User: What is the target, and where does the binder sit on it?

Reply: It is a galectin from lampreys (Petromyzontidae), possibly a single domain of the protein. The site combines strand and loop residues, with a nonpolar patch flanked by acidic side chains.

User: Here are the sequences.

Target: MGSLEVPYELPVADGVNFGWCLTVRGAILDNPTGFTLNLRTADGNIALHLNPRFQDGDAGRVVVLNSLLGDSWGSEERPGEFPFAAGEPFEVRLRCCEDVFRVEVNDVIPLCDFRHRAEASSITSVHISGDVSLSAVETS

Starting minibinder, 65 residues: MEVLEVKWSVRFRKGDRIMWLINARDEDGRVVYILIIYDESTGELTVRVARKPRELREPIERFLQ

This is the structural model for those sequences.
């Protein structure tokens, strides 16, 4: 099976509610700078921005999460662990819980919980870009 | 002897217990996952090795619980 085209967009027809789960599978390209997974709203804002960066200045490899609401970026969250490597496969799972999105990597790694900053029901699409190949983007 | 190539690692702490999960390659280039759990209060060290992350799910979930 061929890979999905990147950047990739998946419409979310009925919004995101408690119990919603996104699974993204793919591989990090060989010379990556980073990749981005956004849960976007209709007005072009971002309820949840997930951005693994392979070089963030002196900080090195870091996962950054944020939001873009009211045309302004919010406060960055940096969970500290970086379970990604160049050329390696990955799986990211986002699970919509009552108060947070639970972010899990590679089936077993609880990367972080991201508190809701916008109503999850306002999310209209998933957008993935950057230095990855994608084999699956699935919602349940 | 070839040294294992670490691809990534993560570390979690719960009280006196520390868990490392390491994704690496063995000397033959094959995937290996190494789970290390250390209890600072007892000095106990547990090491599990697997070829797939799901083989380590139960001890990881027990640690995070």
């Amino acid at each position: 099976m061929g890979s999905l085209e990147v950047p990739y967009e998946l419409p979310v027809a009925d919004g995101v509610n408690f119990g919603w789960c996104l699974t993204v599978r793919g591989a990090i390209l060989d010379n990556p700078t980073g990749f981005t997974l956004n849960l976007r709203t209709a007005d072009g804002n971002i309820a949840l921005h997930l951005n693994p960066r392979f070089q963030d200045g002196d900080a090195g490899r870091v996962v950054v999460l944020n939001s873009l609401l009211g045309d302004s970026w919010g406060s960055e969250e940096r969970p500290g662990e970086f379970p990604f490597a160049a050329g390696e496969p990955f799986e990211v799972r986002l699970r919509c819980c009552e108060d947070v999105f639970r972010v899990e990597v590679n089936d077993v790694i609880p990367l972080c919980d991201f508190r809701h900053r916008a109503e999850a029901s306002s999310i209209t699409s998933v957008h993935i870009s950057g230095d990855v190949s994608l084999s699956a983007v699935e919602t349940s | 002897m070839e040294v294992l190539e670490v691809k990534w690692s993560v570390r979690f702490r719960k009280g006196d217990r520390i868990m490392w999960l390491i994704n690496a390659r063995d000397e033959d280039g094959r995937v290996v996952y190494i789970l290390i759990i250390y209890d600072e209060s007892t000095g106990e060290l547990t090491v599990r090795v697997a070829r797939k992350p799901r083989e380590l799910r139960e001890p990881i979930e027990r640690f995070l619980q």

How do they meet?

Reply: All the structures and effects on binding described here come from computer prediction, with no laboratory measurement behind them. The binder's first two strands cover the target's Pro83, Phe84 and Ile109 and reach Glu81 and Glu88. Its helix lies against the target's Asp107, Val108 and Pro110. The starting design is the current lead until a variant outperforms it.

User: What does P53Q do, in the binder's helix?

Reply: It is expected to reduce affinity sharply. The binder's Pro53 packs against the target's Val108, whereas the Gln53 variant has no reliable placement on the target. A flexible polar side chain probably suits that nonpolar neighbor poorly.

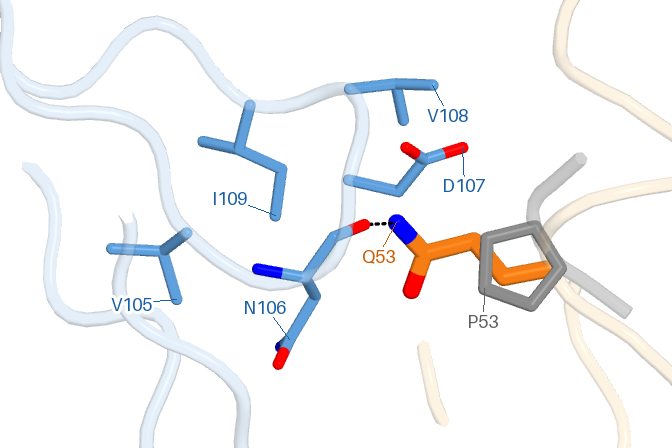
P53Q beside target residues Val105 through Ile109, with the old side chain gray, the new one orange and the target's residues blue, as in all the close-ups. The close-ups each come from a single predicted structure, whose polar contacts are dashed; the description keeps to bonds found in a majority of the models.

User: And K7L, on the first strand?

Reply: Computed binding goes far down. The binder's Lys7 lies against the target's Glu88 and forms a salt bridge with it. Leucine cannot pair with that charge, which may be why the predicted complex becomes uncertain.

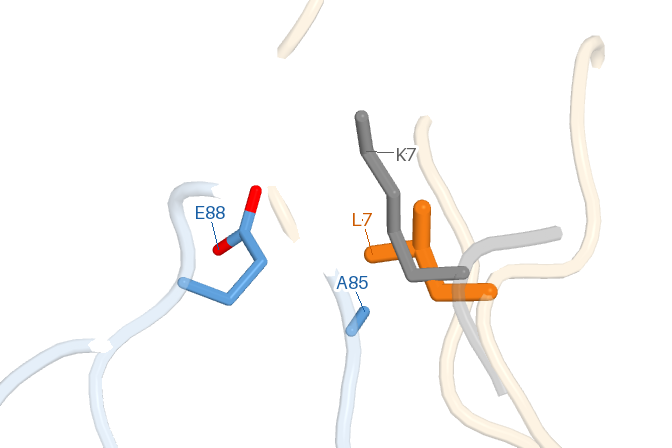
K7L with the target's Ala85 and Glu88.

User: What about P53I?

Reply: This variant is predicted to bind much more tightly and becomes the current lead. Like proline, the binder's Ile53 rests on the target's Val108, so the contacts alone do not explain the gain. A branched hydrocarbon may fit the valine better, and replacing proline may also ease the helix backbone.

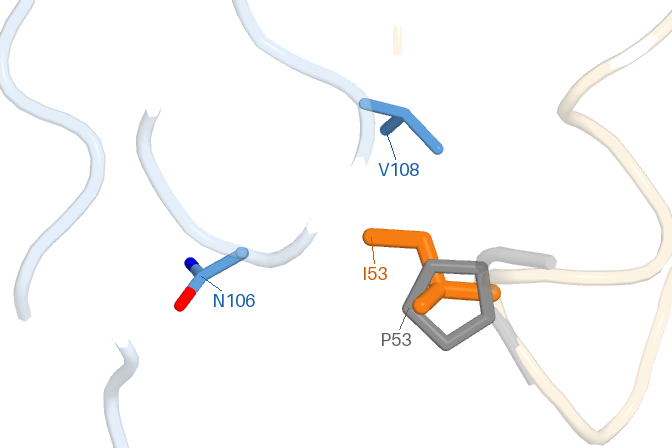
P53I with the target's Asn106 and Val108.

User: With Ile53 in place, how does F12P fare?

Reply: The calculation strongly disfavors it. The binder's Phe12, on the first strand, touches the target's Glu81, Ile109 and Pro110, but with proline no dependable binding arrangement emerges. Proline removes both the aromatic ring and a backbone NH, so packing and strand geometry could each suffer.

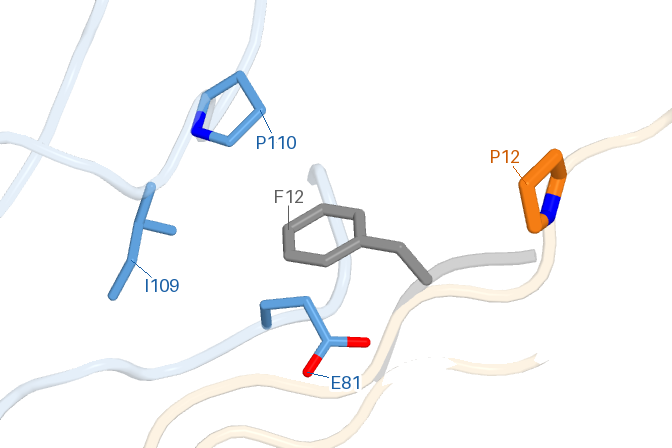
F12P, laid onto the earlier design's pose, with the target's Glu81, Ile109 and Pro110.

User: What happens with I53N?

Reply: Predicted affinity falls steeply. The binder's Asn53 hydrogen-bonds to the backbone of the target's Asn106 but gives up isoleucine's packing on Val108. Together with the glutamine result, this suggests that nonpolar contact is worth more here than a polar bond.

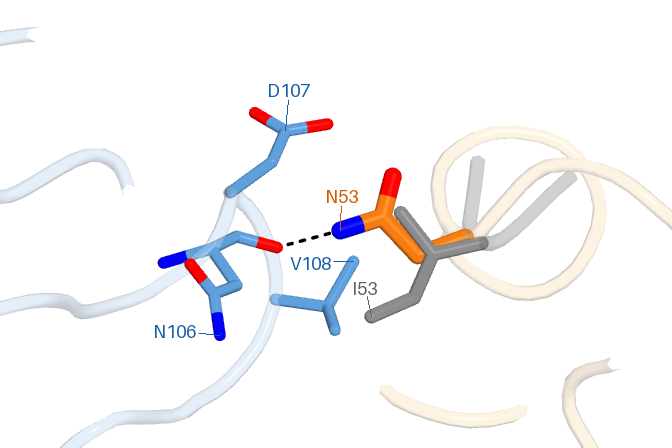
I53N with the target's Asn106, Asp107 and Val108.

User: How about I60W, further along the helix?

Reply: It is predicted to bind far more weakly. The binder's Ile60 packs on the target's Val108. Tryptophan keeps that contact, extends to Ile109 and Pro110, and hydrogen-bonds to the Val108 backbone. These additions do not explain the loss, though the bulky ring might disturb how the helix sits.

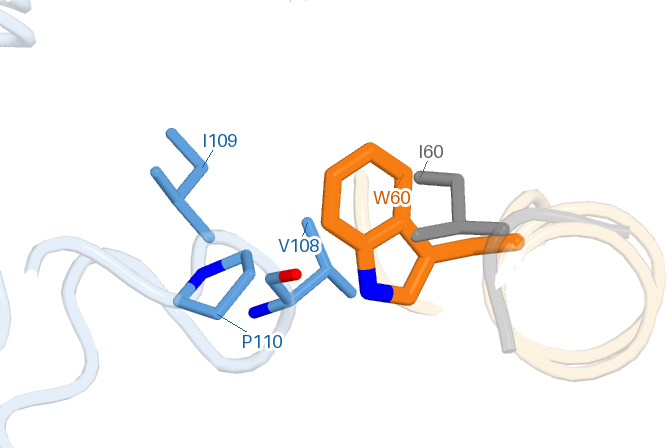
I60W with the target's Val108, Ile109 and Pro110.

User: What does L64Y do, near the binder's C-terminus?

Reply: Computed binding goes down. Both Leu64 and Tyr64 lean on the target's Pro110, so no lost contact accounts for it. One possibility is that tyrosine's hydroxyl is partly shielded from water without finding a partner.

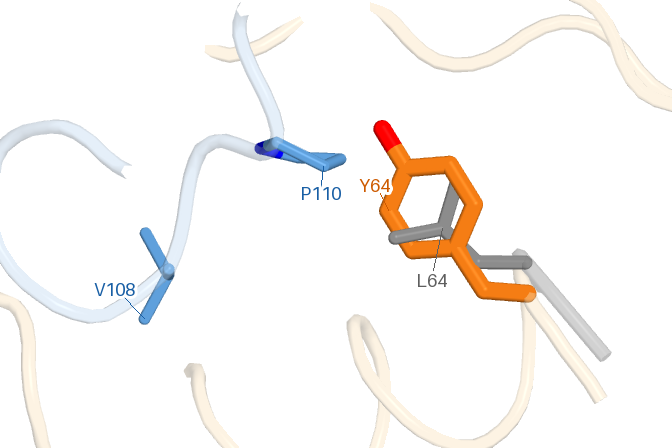
L64Y with the target's Val108 and Pro110.

User: And L64F?

Reply: That edit is expected to enhance affinity, and it joins Ile53 in the current lead. The binder's Phe64 takes over leucine's contact with the target's Pro110, while its Phe12 loses touch with that proline. Aromatic faces often stack well on proline rings, and the contrast with tyrosine points to the hydroxyl as that variant's problem.

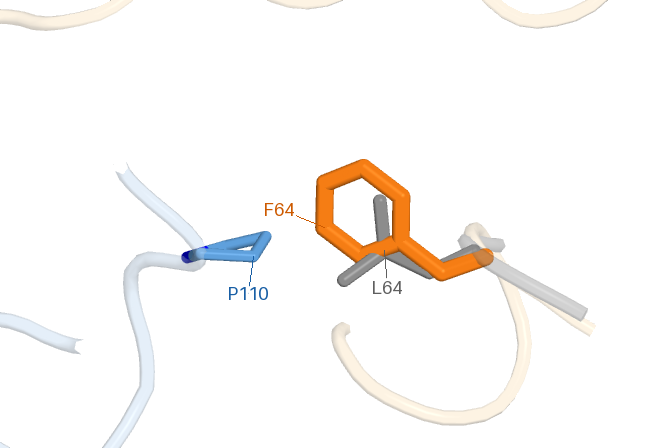
L64F with the target's Pro110.

User: Back on the first strand, what about W8F?

Reply: A large drop in affinity is predicted. The binder's Phe8 touches the same target residues as Trp8, namely Pro83, Phe84 and Ile109. The cause is therefore unclear, but the smaller ring may cover this nonpolar patch less completely.

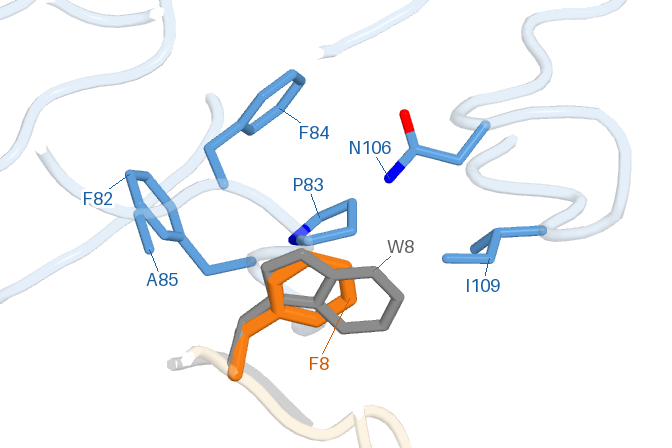
W8F with the target's Phe82, Pro83, Phe84, Ala85, Asn106 and Ile109.

User: How does R57N come out, in the helix?

Reply: It is heavily disfavored by the calculation. The binder's Arg57 forms a salt bridge with the target's Asp107 and packs on Val108. Asparagine keeps the packing but offers Asp107 only a neutral hydrogen bond. Although the binder's Asn23 gains a hydrogen bond to the target's Glu88, that apparently cannot replace the charge pair.

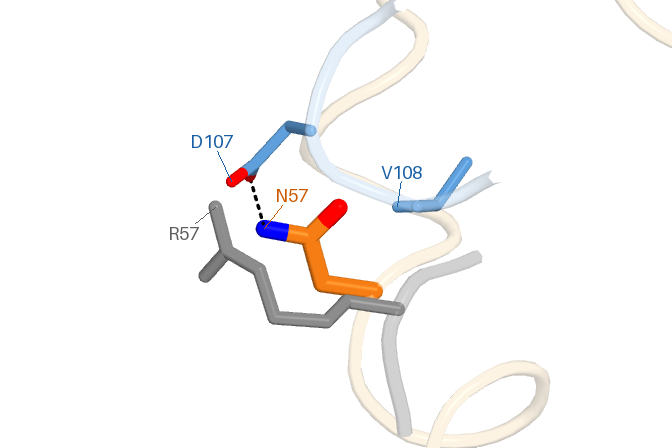
R57N with the target's Asp107 and Val108.

User: What is the effect of F12H?

Reply: Much weaker binding is expected. In the current lead, the binder's Phe12 contacts the target's Glu81 and Ile109, while the histidine variant cannot be positioned with any certainty. Histidine is aromatic but smaller and more polar, so this result and the proline one suggest a need for a sizable nonpolar side chain.

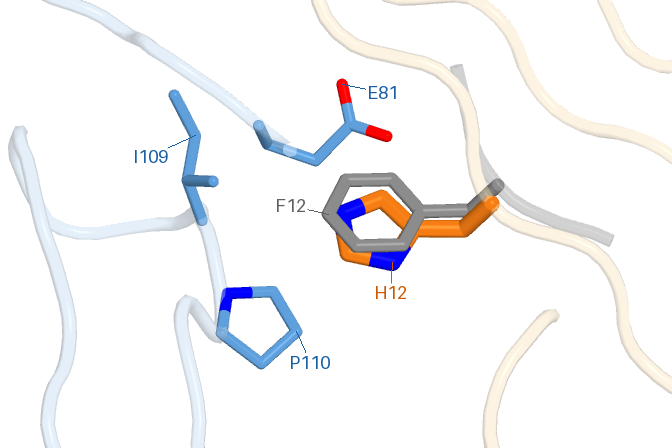
F12H with the target's Glu81, Ile109 and Pro110.

User: And F64V?

Reply: This variant is predicted to bind more weakly. The binder's Val64 only grazes the target's Pro110, probably being too short to cover it as phenylalanine does. New contacts elsewhere do not compensate: the binder's Trp8 reaches the target's Asn106, Phe12 returns to Pro110, and Asn23 hydrogen-bonds to Glu88.

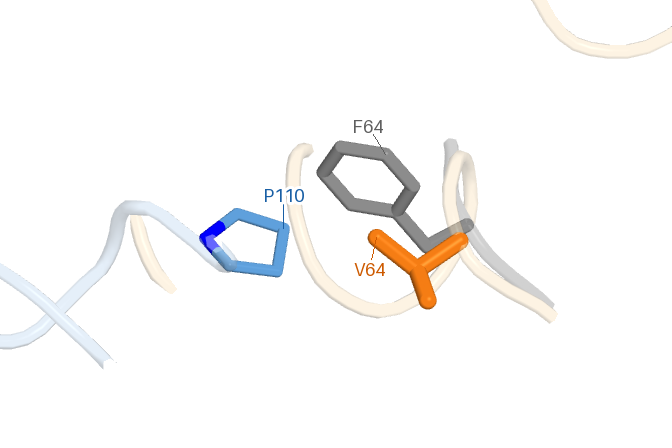
F64V with the target's Pro110.

User: What about V10Y, on the first strand?

Reply: Computed binding drops sharply. The binder's Val10 nestles against the target's Glu81, Pro83 and Ile109. With tyrosine the docking becomes doubtful, plausibly because the ring needs more room than this spot offers.

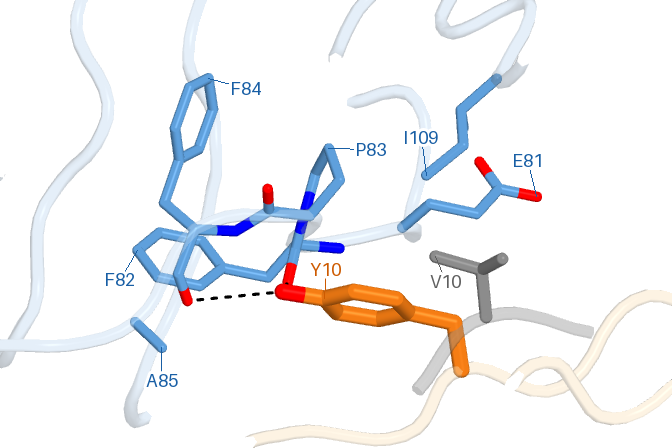
V10Y with target residues Glu81 through Ala85 and Ile109.

User: And V10I?

Reply: It is expected to reduce affinity, though less severely. Isoleucine keeps valine's contacts with the target's Glu81, Pro83 and Ile109. However, the binder's Lys7 loses its salt bridge to the target's Glu88, which gains a hydrogen bond from the binder's Asn23. Even one extra carbon may be enough to shift the strand.

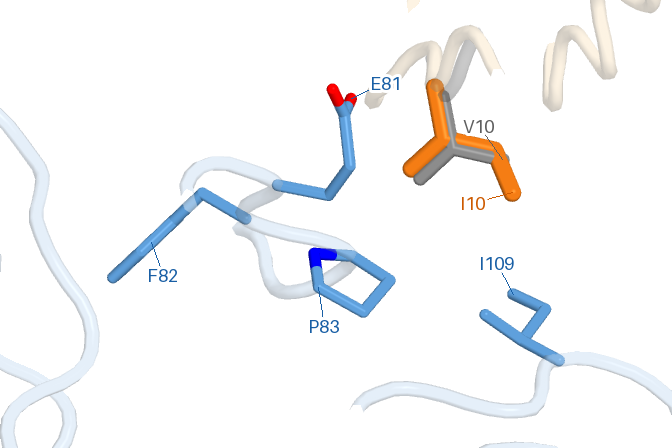
V10I with the target's Glu81, Phe82, Pro83 and Ile109.

User: What does N23M do, on the second strand?

Reply: The calculation favors it, so Met23 is carried into the current lead. The binder's Asn23 hardly reaches the target's Glu88, whereas methionine packs against it, and the binder's Arg25 now does too. That packing accompanies the gain but may not cause it, since the edit also removes asparagine, which tends to suit strands poorly.

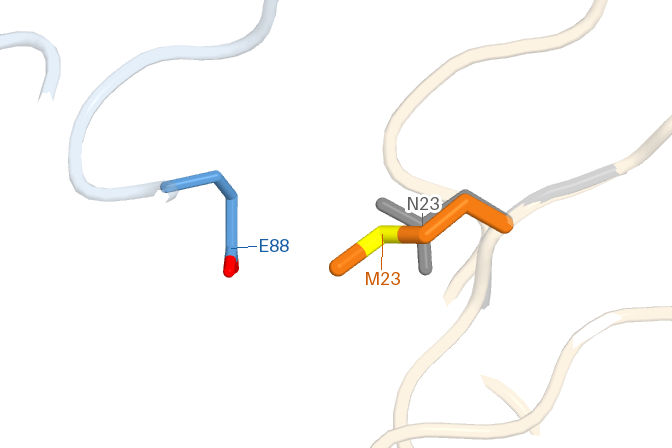
N23M with the target's Glu88.

User: How does R11K fare?

Reply: Predicted binding is essentially unchanged, and the current lead keeps Arg11. Either residue hydrogen-bonds to the target's Glu81 through a backbone interaction, which probably explains why the swap matters little. The binder's Phe12 also regains the target's Pro110, without evident benefit.

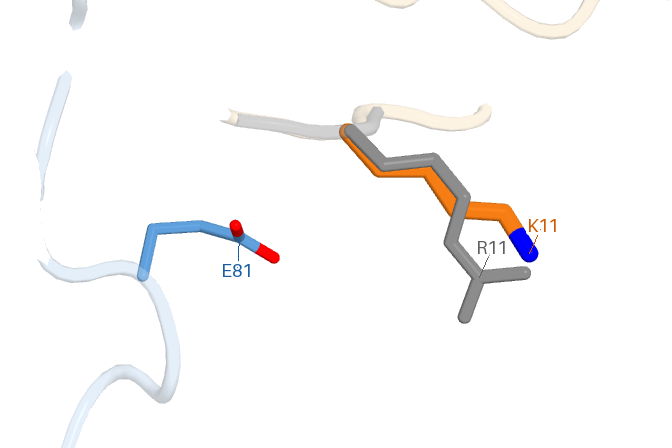
R11K with the target's Glu81.

User: What about I60R?

Reply: Computed binding goes down by a wide margin. The binder's Arg60 makes no lasting contact with the target, so isoleucine's packing on Val108 disappears. The binder's Phe12 also trades the target's Glu81 for Pro110. Taken with the tryptophan result, this suggests position 60 suits a compact hydrocarbon.

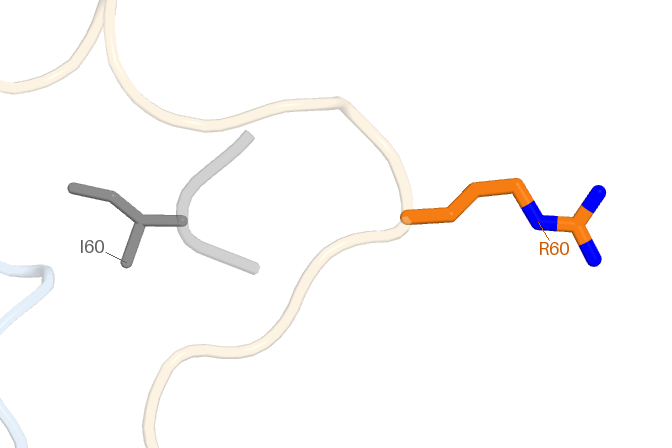
I60R, with the old binder laid onto the new pose and no target residue close enough to be drawn.

User: And R25W, on the second strand?

Reply: It is predicted to bind much more weakly. Tryptophan still packs on the target's Glu88, but a hydrogen bond replaces arginine's salt bridge, and the binder's Lys7 loses both its packing and its salt bridge there. Leaving Glu88 without these positive partners seems to outweigh the additions: a salt bridge from the binder's Arg54 to the target's Asp107, and packing of the binder's Phe12 on Pro110.

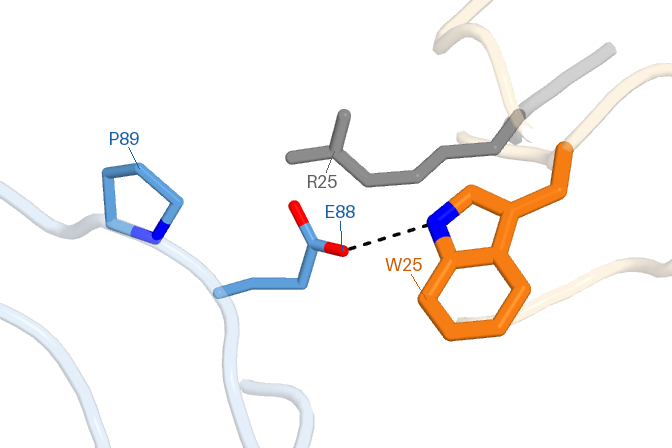
R25W with the target's Glu88 and Pro89.

User: What happens with M23S?

Reply: Expected affinity stays about level, and the current lead retains Met23. The binder's Ser23 has no persistent target contact, and its Arg25 stops packing on the target's Glu88. That packing thus appears dispensable, and the earlier gain may owe more to removing asparagine than to adding methionine.

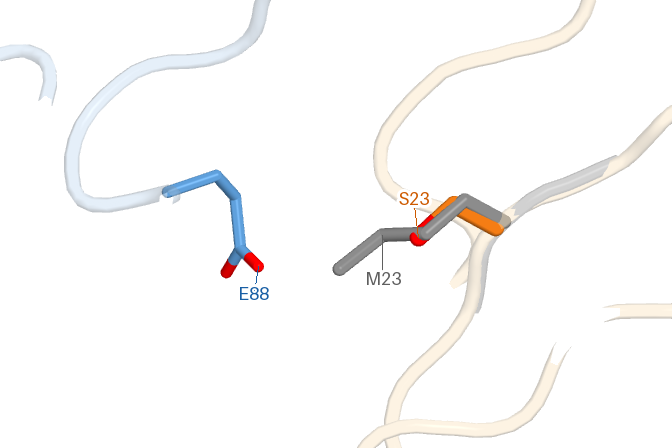
M23S with the target's Glu88.

User: Which design comes out best overall?

Reply: The one carrying N23M+P53I+L64F. It is predicted to bind far more tightly than the starting design, and its interface is modelled with confidence.

Final binder: MEVLEVKWSVRFRKGDRIMWLIMARDEDGRVVYILIIYDESTGELTVRVARKIRELREPIERFFQ

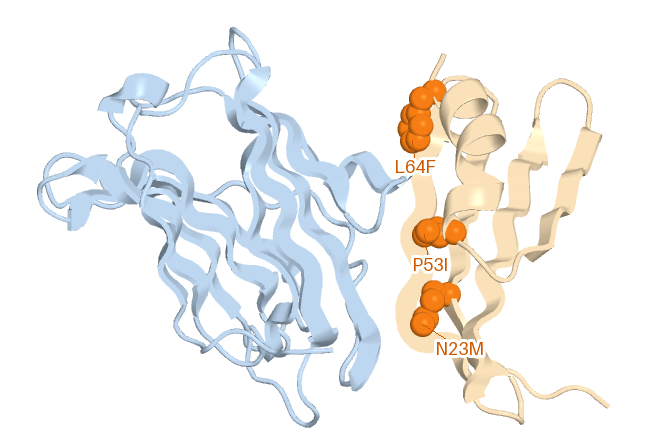
The whole final complex, with the target pale blue, the binder pale orange and the side chains that differ from the start as orange spheres.

User: So what does this target want from a binder?

Reply: The predictions favor closely fitted nonpolar side chains with positive charges at the edges. On the binder's first strand, that means a large Trp8 over the target's Pro83, Phe84 and Ile109, a small Val10 beside it, and Phe12 against Glu81 and Ile109. The binder's Leu21 also touches Ile109, although no variant tests it.

In the helix, they favor Ile53 against the target's Asn106 and Val108, Ile60 on Val108, and Phe64 on Pro110. For charge pairing, they favor the binder's Lys7 and Arg25 at the target's Glu88, and Arg57 at Asp107. There is more freedom at binder position 11, where arginine and lysine are comparable, and at 23, where methionine and serine are.

The calculations argue against polar replacements at binder positions 12, 53, 60 and 64, proline at 12, extra bulk at 10 or 60, and a smaller side chain at 8 or 64. They also disfavor giving up the salt bridges to Glu88 and Asp107, even in exchange for a hydrogen bond.